The binder covered a mostly helical face of 4a-hydroxytetrahydrobiopterin dehydratase from Actinocrinis sp. Valine and leucine side chains formed a nonpolar patch on one helix, a second helix mixed charged and nonpolar groups, and a proline-containing tail lay beyond it. The binder was a nanobody of 122 residues, numbered sequentially along its chain. All structures here were computed, and every effect on binding is a prediction drawn from them, not a measurement.

Target sequence: MAERAPLDHRTVEHLLGSLEGWTREGDTIRRVYQADDFPGAIHLVNVVAVLAEQARHHPDIDIRWRTLTFTLSTHDAGDKVTMADIRLAEQINDAISTQPAAR

Starting nanobody: QVQLQESGGGLVQAGGSLRLSCAASGNIGITLFMGWYRQAPGKEREFVAGIYLGGYLYYADSVKGRFTISRDNAKNTVYLQMNSLKPEDTAVYYCAVKLIGLSSGTPSKDYWGQGTQVTVSS

Predicted starting complex, target first:
Amino acid sequence: MAERAPLDHRTVEHLLGSLEGWTREGDTIRRVYQADDFPGAIHLVNVVAVLAEQARHHPDIDIRWRTLTFTLSTHDAGDKVTMADIRLAEQINDAISTQPAAR
Amino acid sequence: QVQLQESGGGLVQAGGSLRLSCAASGNIGITLFMGWYRQAPGKEREFVAGIYLGGYLYYADSVKGRFTISRDNAKNTVYLQMNSLKPEDTAVYYCAVKLIGLSSGTPSKDYWGQGTQVTVSS
Repeated sequence: MAERAPLDHRTVEHLLGSLEGWTREGDTIRRVYQADDFPGAIHLVNVVAVLAEQARHHPDIDIRWRTLTFTLSTHDAGDKVTMADIRLAEQINDAISTQPAAR
Repeated sequence: QVQLQESGGGLVQAGGSLRLSCAASGNIGITLFMGWYRQAPGKEREFVAGIYLGGYLYYADSVKGRFTISRDNAKNTVYLQMNSLKPEDTAVYYCAVKLIGLSSGTPSKDYWGQGTQVTVSS
């Protein structure tokens, strides 16, 4: 199912209500996550990479030591948020909640 | 739905070995995590070892060097090889699997086995 139609900001804000840690930043959604250590951050990036490849939809990922910033929008929808972004954000949250506790 | 079938527990003397198995069946989907937790009497359930999506292996400090987790993807089975067992490893061992939700708005779901008893005598 192609969920790449752009969503208006009101709809995005509604969907963010059930999307822990994500905020709207203009025409993107974004989550900042701090891992317990750098190897943990890198492991999460690699988990997210597998999810993104399966979805054929990819976040921008900023890695600052153990702090990650995930930014999602859909380029072929005019760089707007789509349901593809929302679904991947949900999967990223699942990956975050599955991370092992501090090593 | 997903069903987990654990095996391999039992009674063993200190210094011995056991191998636990957990076979997952049903509508598996994308697996974020497969692994093992344990709970000794009067204690809280604790993480033992796990395989995360992407093939990353994690171990609790108390078992590093003694336990090895592995997975047979073709059989959807995870194994825990437990060597150099100590009385403090005595616990019920639970297989756990976390699957990604299949559609938007559907949360990921945790599945737990019924547990298998491991008893290590001195």

Tyr52→Ile, in the nanobody's CDR2, was predicted to impair binding. The tyrosine had rested against the target's Thr98 and Pro100, whereas the variant could not be placed reliably. A short, branched side chain may have been a poor substitute for a flat ring against proline.

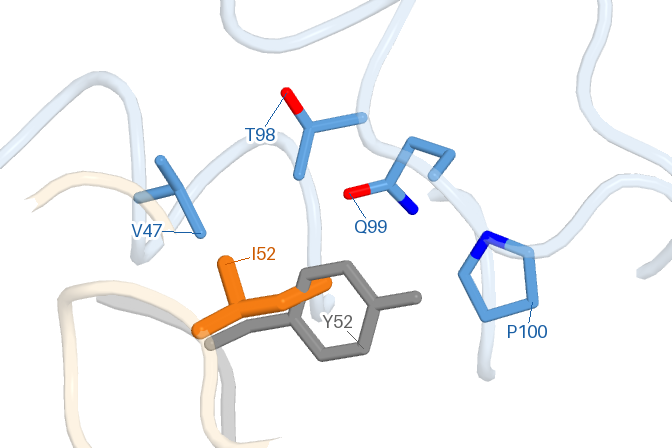
Tyr52→Ile near target Thr98 and Pro100, with the old side chain gray, the new one orange and target residues blue. Here and below, any dashes link polar atoms that lie close in one sampled model; the text counts only contacts that most of the models share.

Tyr52→Lys was predicted to impair binding severely. Its binding geometry was also uncertain, but exchanging the ring for a flexible, charged chain plausibly sacrificed the packing on target Thr98 and Pro100.

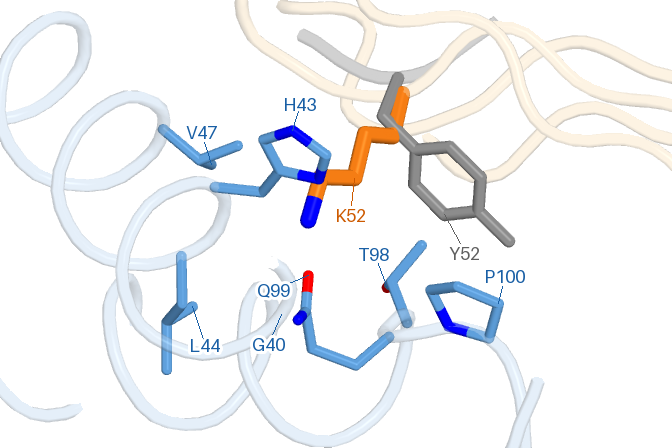
Tyr52→Lys, laid onto the earlier design's pose, near target His43, Thr98 and Pro100.

Ser104→Met, in CDR3, left predicted binding essentially unchanged. Serine had hydrogen-bonded to the target's Glu90, while methionine lay against Met83 and Arg87. The loss and gain apparently balanced, and the starting design remained the current lead.

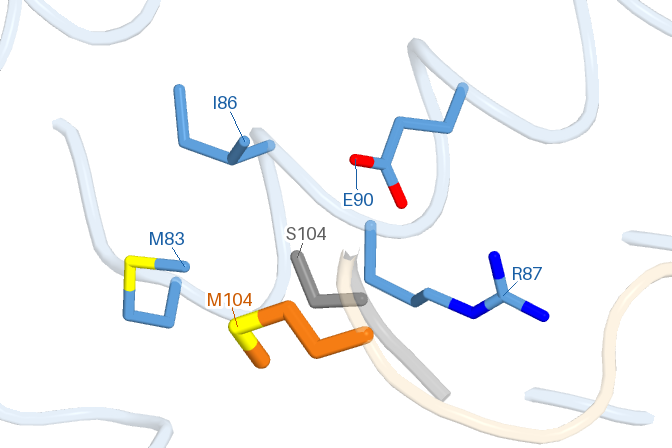
Ser104→Met among target Met83, Ile86, Arg87 and Glu90.

With Ile30→Tyr, in CDR1, the prediction was impaired binding. Isoleucine had leaned on the target's Gln54. No dependable pose emerged for tyrosine, so crowding by the larger ring was only a possible explanation.

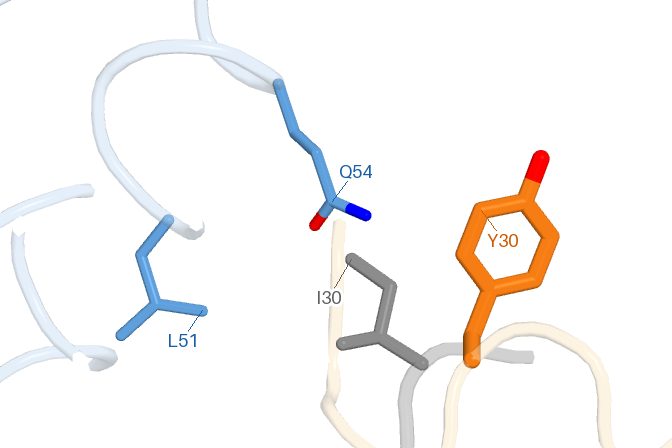
Ile30→Tyr beside target Leu51 and Gln54.

Ile100→Tyr, in CDR3, was predicted to impair binding greatly. Isoleucine had sat between the target's helices, touching Leu51, Gln91 and Asp94. The variant's placement was unresolved, but that space probably could not accommodate a long, rigid ring.

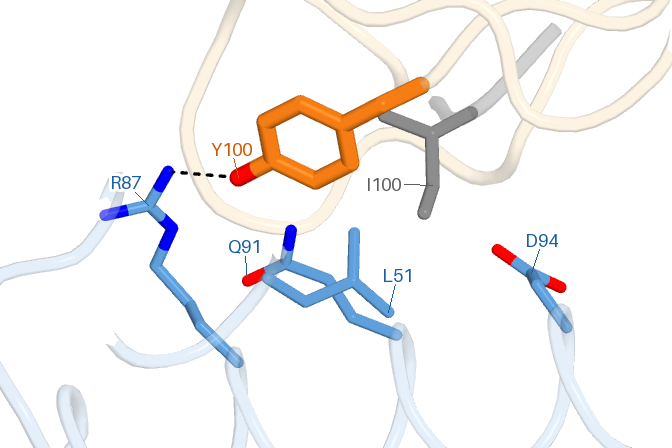
Ile100→Tyr near target Leu51, Gln91 and Asp94.

The combination Phe33→Val + Leu57→Gln + Tyr58→Trp was predicted to impair binding. In CDR1, Phe33 had only grazed the target's Thr98. In CDR2, Leu57 had made no consistent contact, while Tyr58 had hydrogen-bonded to target His43 and lain against both it and Pro100. The new complex was uncertain, and no single mutation could be blamed.

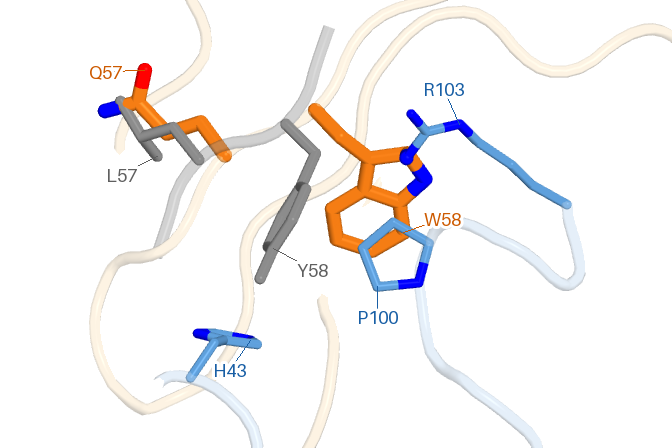
Tyr58→Trp and Leu57→Gln, with target His43, Pro100 and Arg103.

Leu53→Phe, in CDR2, was also expected to impair binding. Leucine had nestled into the target's nonpolar patch of Val47, Val50 and Leu51. Phenylalanine yielded no trustworthy pose despite being hydrophobic, suggesting that shape mattered here as well.

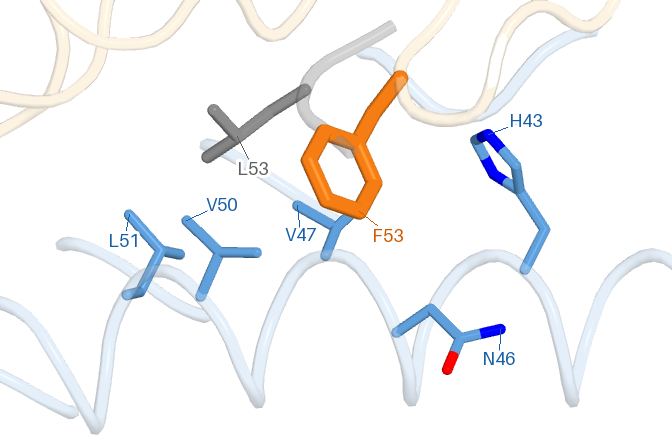
Leu53→Phe at target Val47, Val50 and Leu51.

Ser104→Ile was predicted to improve binding and became the current lead. Like methionine, isoleucine gave up the hydrogen bond to target Glu90 and met Met83 and Arg87, but it also reached Ile86. Its branched, less flexible side chain may have covered this surface at a smaller entropic cost. Elsewhere, the nanobody's Ile100 lost contact with target Asp94.

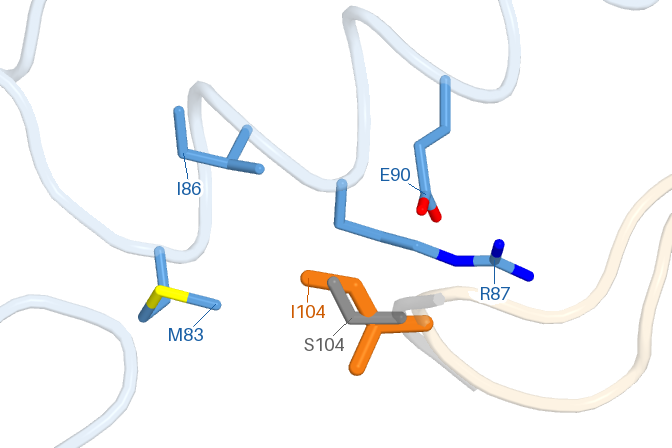
Ser104→Ile among target Met83, Ile86, Arg87 and Glu90.

For Leu53→Phe + Gly54→Ser + Tyr58→Ser, the models predicted sharply impaired binding. These CDR2 mutations replaced the leucine on the nonpolar patch, a glycine that skimmed target Val50, and the tyrosine at target His43 and Pro100. No clear arrangement replaced those contacts. Phe53 had already been unfavorable alone, but the share of each serine was unknown.

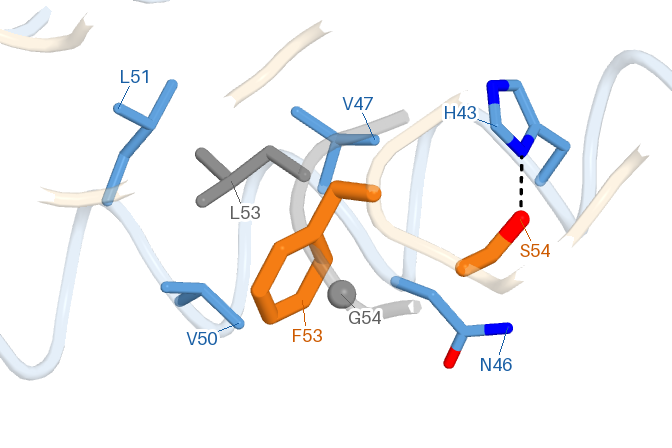
Leu53→Phe and Gly54→Ser near target Val47, Val50 and Leu51.

Lys98→Arg, in CDR3, was predicted to improve binding and was carried forward. Lysine had hydrogen-bonded to the target's Ser97 and rested on Thr98. Arginine bonded to the Ser97 backbone and to Thr98 while preserving the packing. Its broad guanidinium group probably suited the closely spaced acceptors at this helix end.

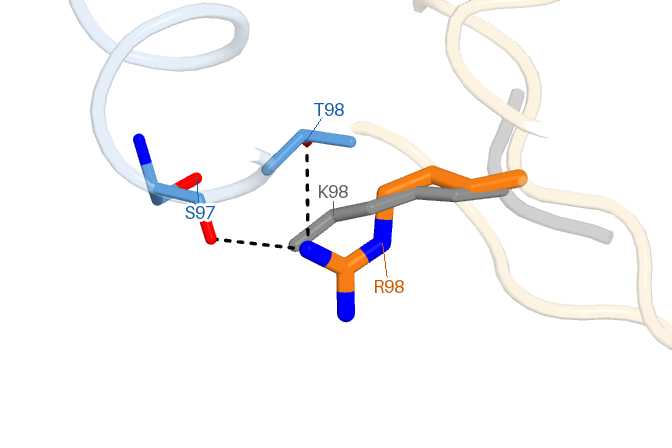
Lys98→Arg beside target Ser97 and Thr98.

Tyr52→His was predicted to impair binding. In the current lead, tyrosine touched target His43 as well as Thr98 and Pro100, and histidine retained only the latter pair. Taken with the isoleucine and lysine variants, this suggested that the site rewarded a large aromatic ring.

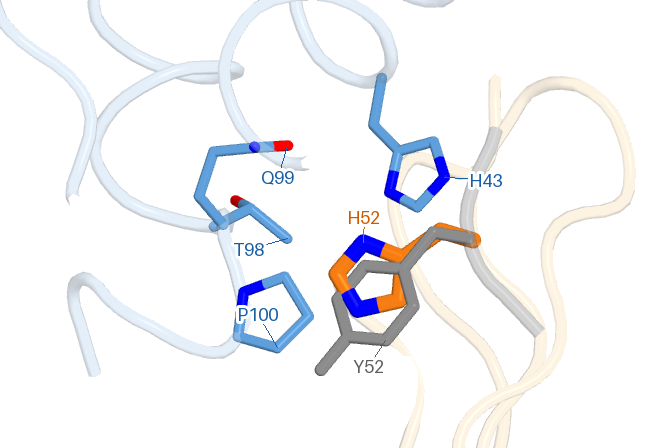
Tyr52→His among target His43, Thr98 and Pro100.

Ser108→Ala, in CDR3, gave a predicted improvement in binding and joined the current lead. Both residues lay against the target's Asp94, but alanine also formed a backbone hydrogen bond to it. Removing the hydroxyl may have let the main chain settle more favorably.

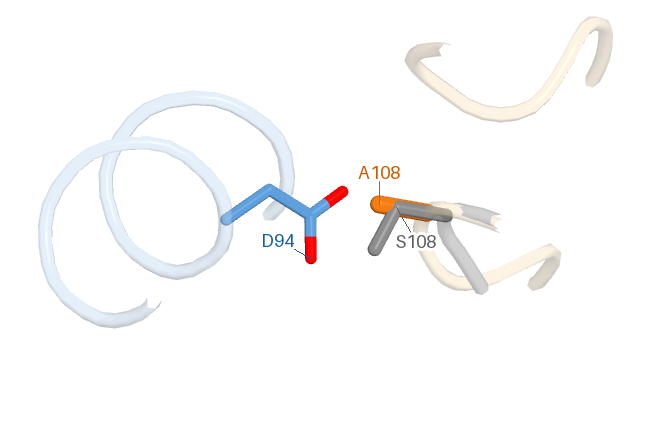
Ser108→Ala beside target Asp94.

Phe33→Leu + Leu102→Ala + Ile104→Val made no appreciable difference to predicted binding and was not retained. Leu33 sat more firmly on target Thr98, and CDR3 position 102 still only brushed Arg87. Val104 kept target Met83 and Arg87 but missed Ile86. The nanobody's Leu32 gained contact with target Ala95, while its Arg98 lost the bond to the Ser97 backbone. These shifts may have offset one another.

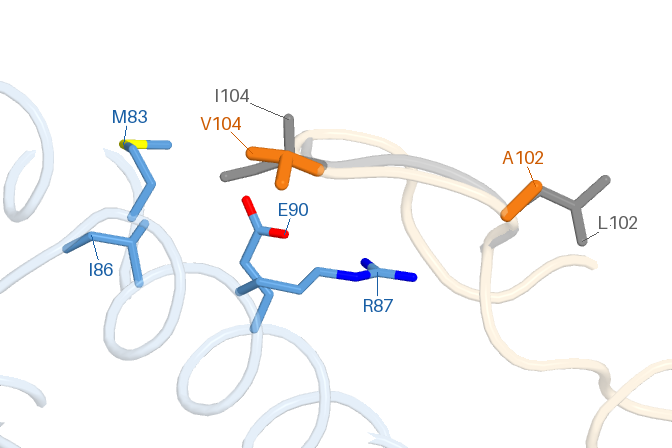
Ile104→Val and Leu102→Ala, with target Met83, Ile86, Arg87 and Glu90.

Tyr58→Asp + Ile100→Leu + Thr106→Val was predicted to improve binding and became the current lead. Tyr58, which by then rested only on target Pro100, gave way to an aspartate that formed a salt bridge with target Arg103. Leu100 kept target Gln91 and Asp94, a contact Ile100 had regained, but lost Leu51. In CDR3, Val106 still grazed Arg87 but no longer Asp94.

Elsewhere, the nanobody's Tyr56 gained packing on target Pro100 and lost its hydrogen bond to Asn46, and Ala108 lost its backbone bond to Asp94. The salt bridge was a plausible source of the gain, although none of these mutations was tested alone.

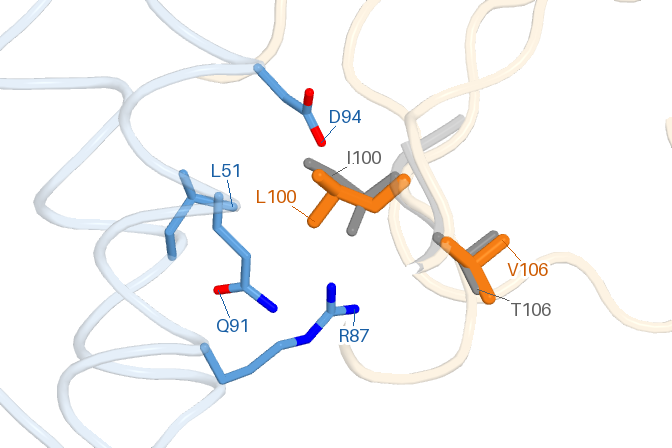
Ile100→Leu and Thr106→Val near target Leu51, Arg87, Gln91 and Asp94.

Thr31→Ile, in CDR1, was neutral for predicted binding and was not adopted. Neither side chain engaged the target consistently, so the added hydrophobic surface apparently had nothing to cover.

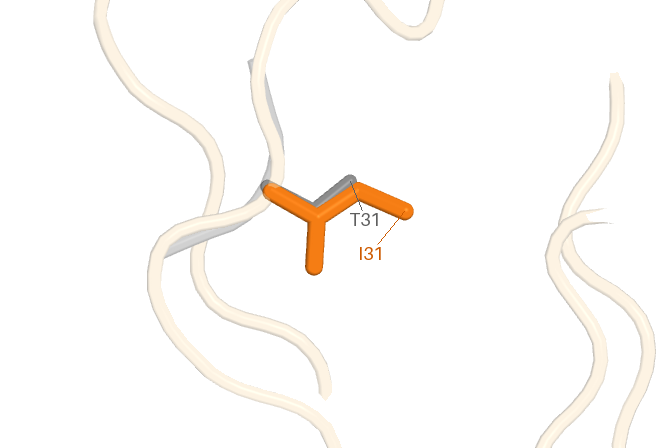
Thr31→Ile, with no target residue close enough to be drawn.

Leu102→Pro likewise left predicted binding about the same and was set aside. Both residues made only glancing contact with target Arg87, and the nanobody's Ile30 lost a contact it had acquired with target Leu51. Position 102 seemed peripheral enough to tolerate proline's backbone constraint.

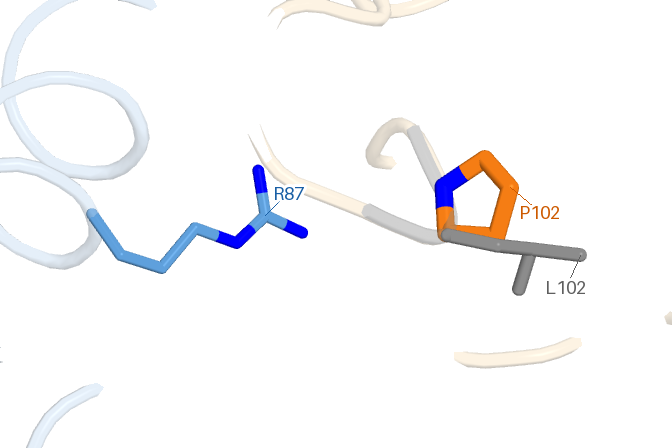
Leu102→Pro beside target Arg87.

The best design overall carried Tyr58→Asp + Lys98→Arg + Ile100→Leu + Ser104→Ile + Thr106→Val + Ser108→Ala. It was predicted to bind far better than the starting nanobody, with a confidently modeled interface.

Final nanobody: QVQLQESGGGLVQAGGSLRLSCAASGNIGITLFMGWYRQAPGKEREFVAGIYLGGYLDYADSVKGRFTISRDNAKNTVYLQMNSLKPEDTAVYYCAVRLLGLSIGVPAKDYWGQGTQVTVSS

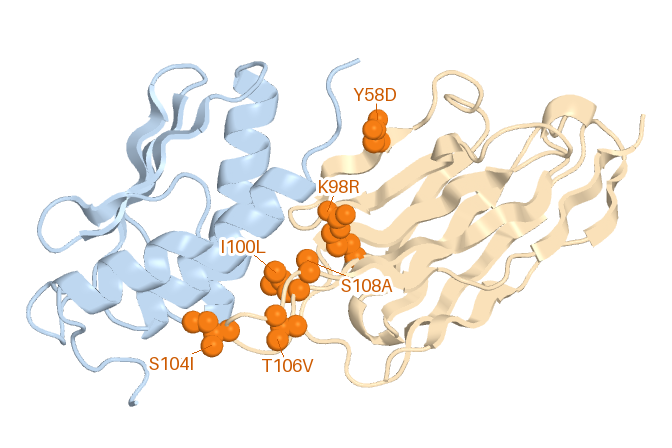
The final complex, with the target pale blue, the nanobody pale orange and the side chains that differ from the start as orange spheres.

Against this target, the predictions favored aliphatic side chains on the helices. These were the binder's Leu53 on Val47, Val50 and Leu51, its Ile30 at Leu51 and Gln54, and isoleucine or leucine at its position 100, against Gln91 and Asp94. A branched hydrophobe, particularly isoleucine, suited binder position 104 on target Met83, Ile86 and Arg87, and a small alanine suited position 108 beside Asp94. The favored aromatic was the binder's Tyr52, spanning target His43, Thr98 and Pro100, with its Tyr56 alongside.

Around this packing, the models favored arginine at binder position 98 for hydrogen bonds to target Ser97 and Thr98, while the CDR3 backbone bonded to Arg87 and Glu90. Aspartate at binder position 58, facing target Arg103, was favored as part of a combination. The changes to avoid, according to the predictions, were aromatic rings at binder positions 30, 53 and 100 and smaller or charged replacements for Tyr52. The mutations tried at positions 31 and 102 offered no predicted gain.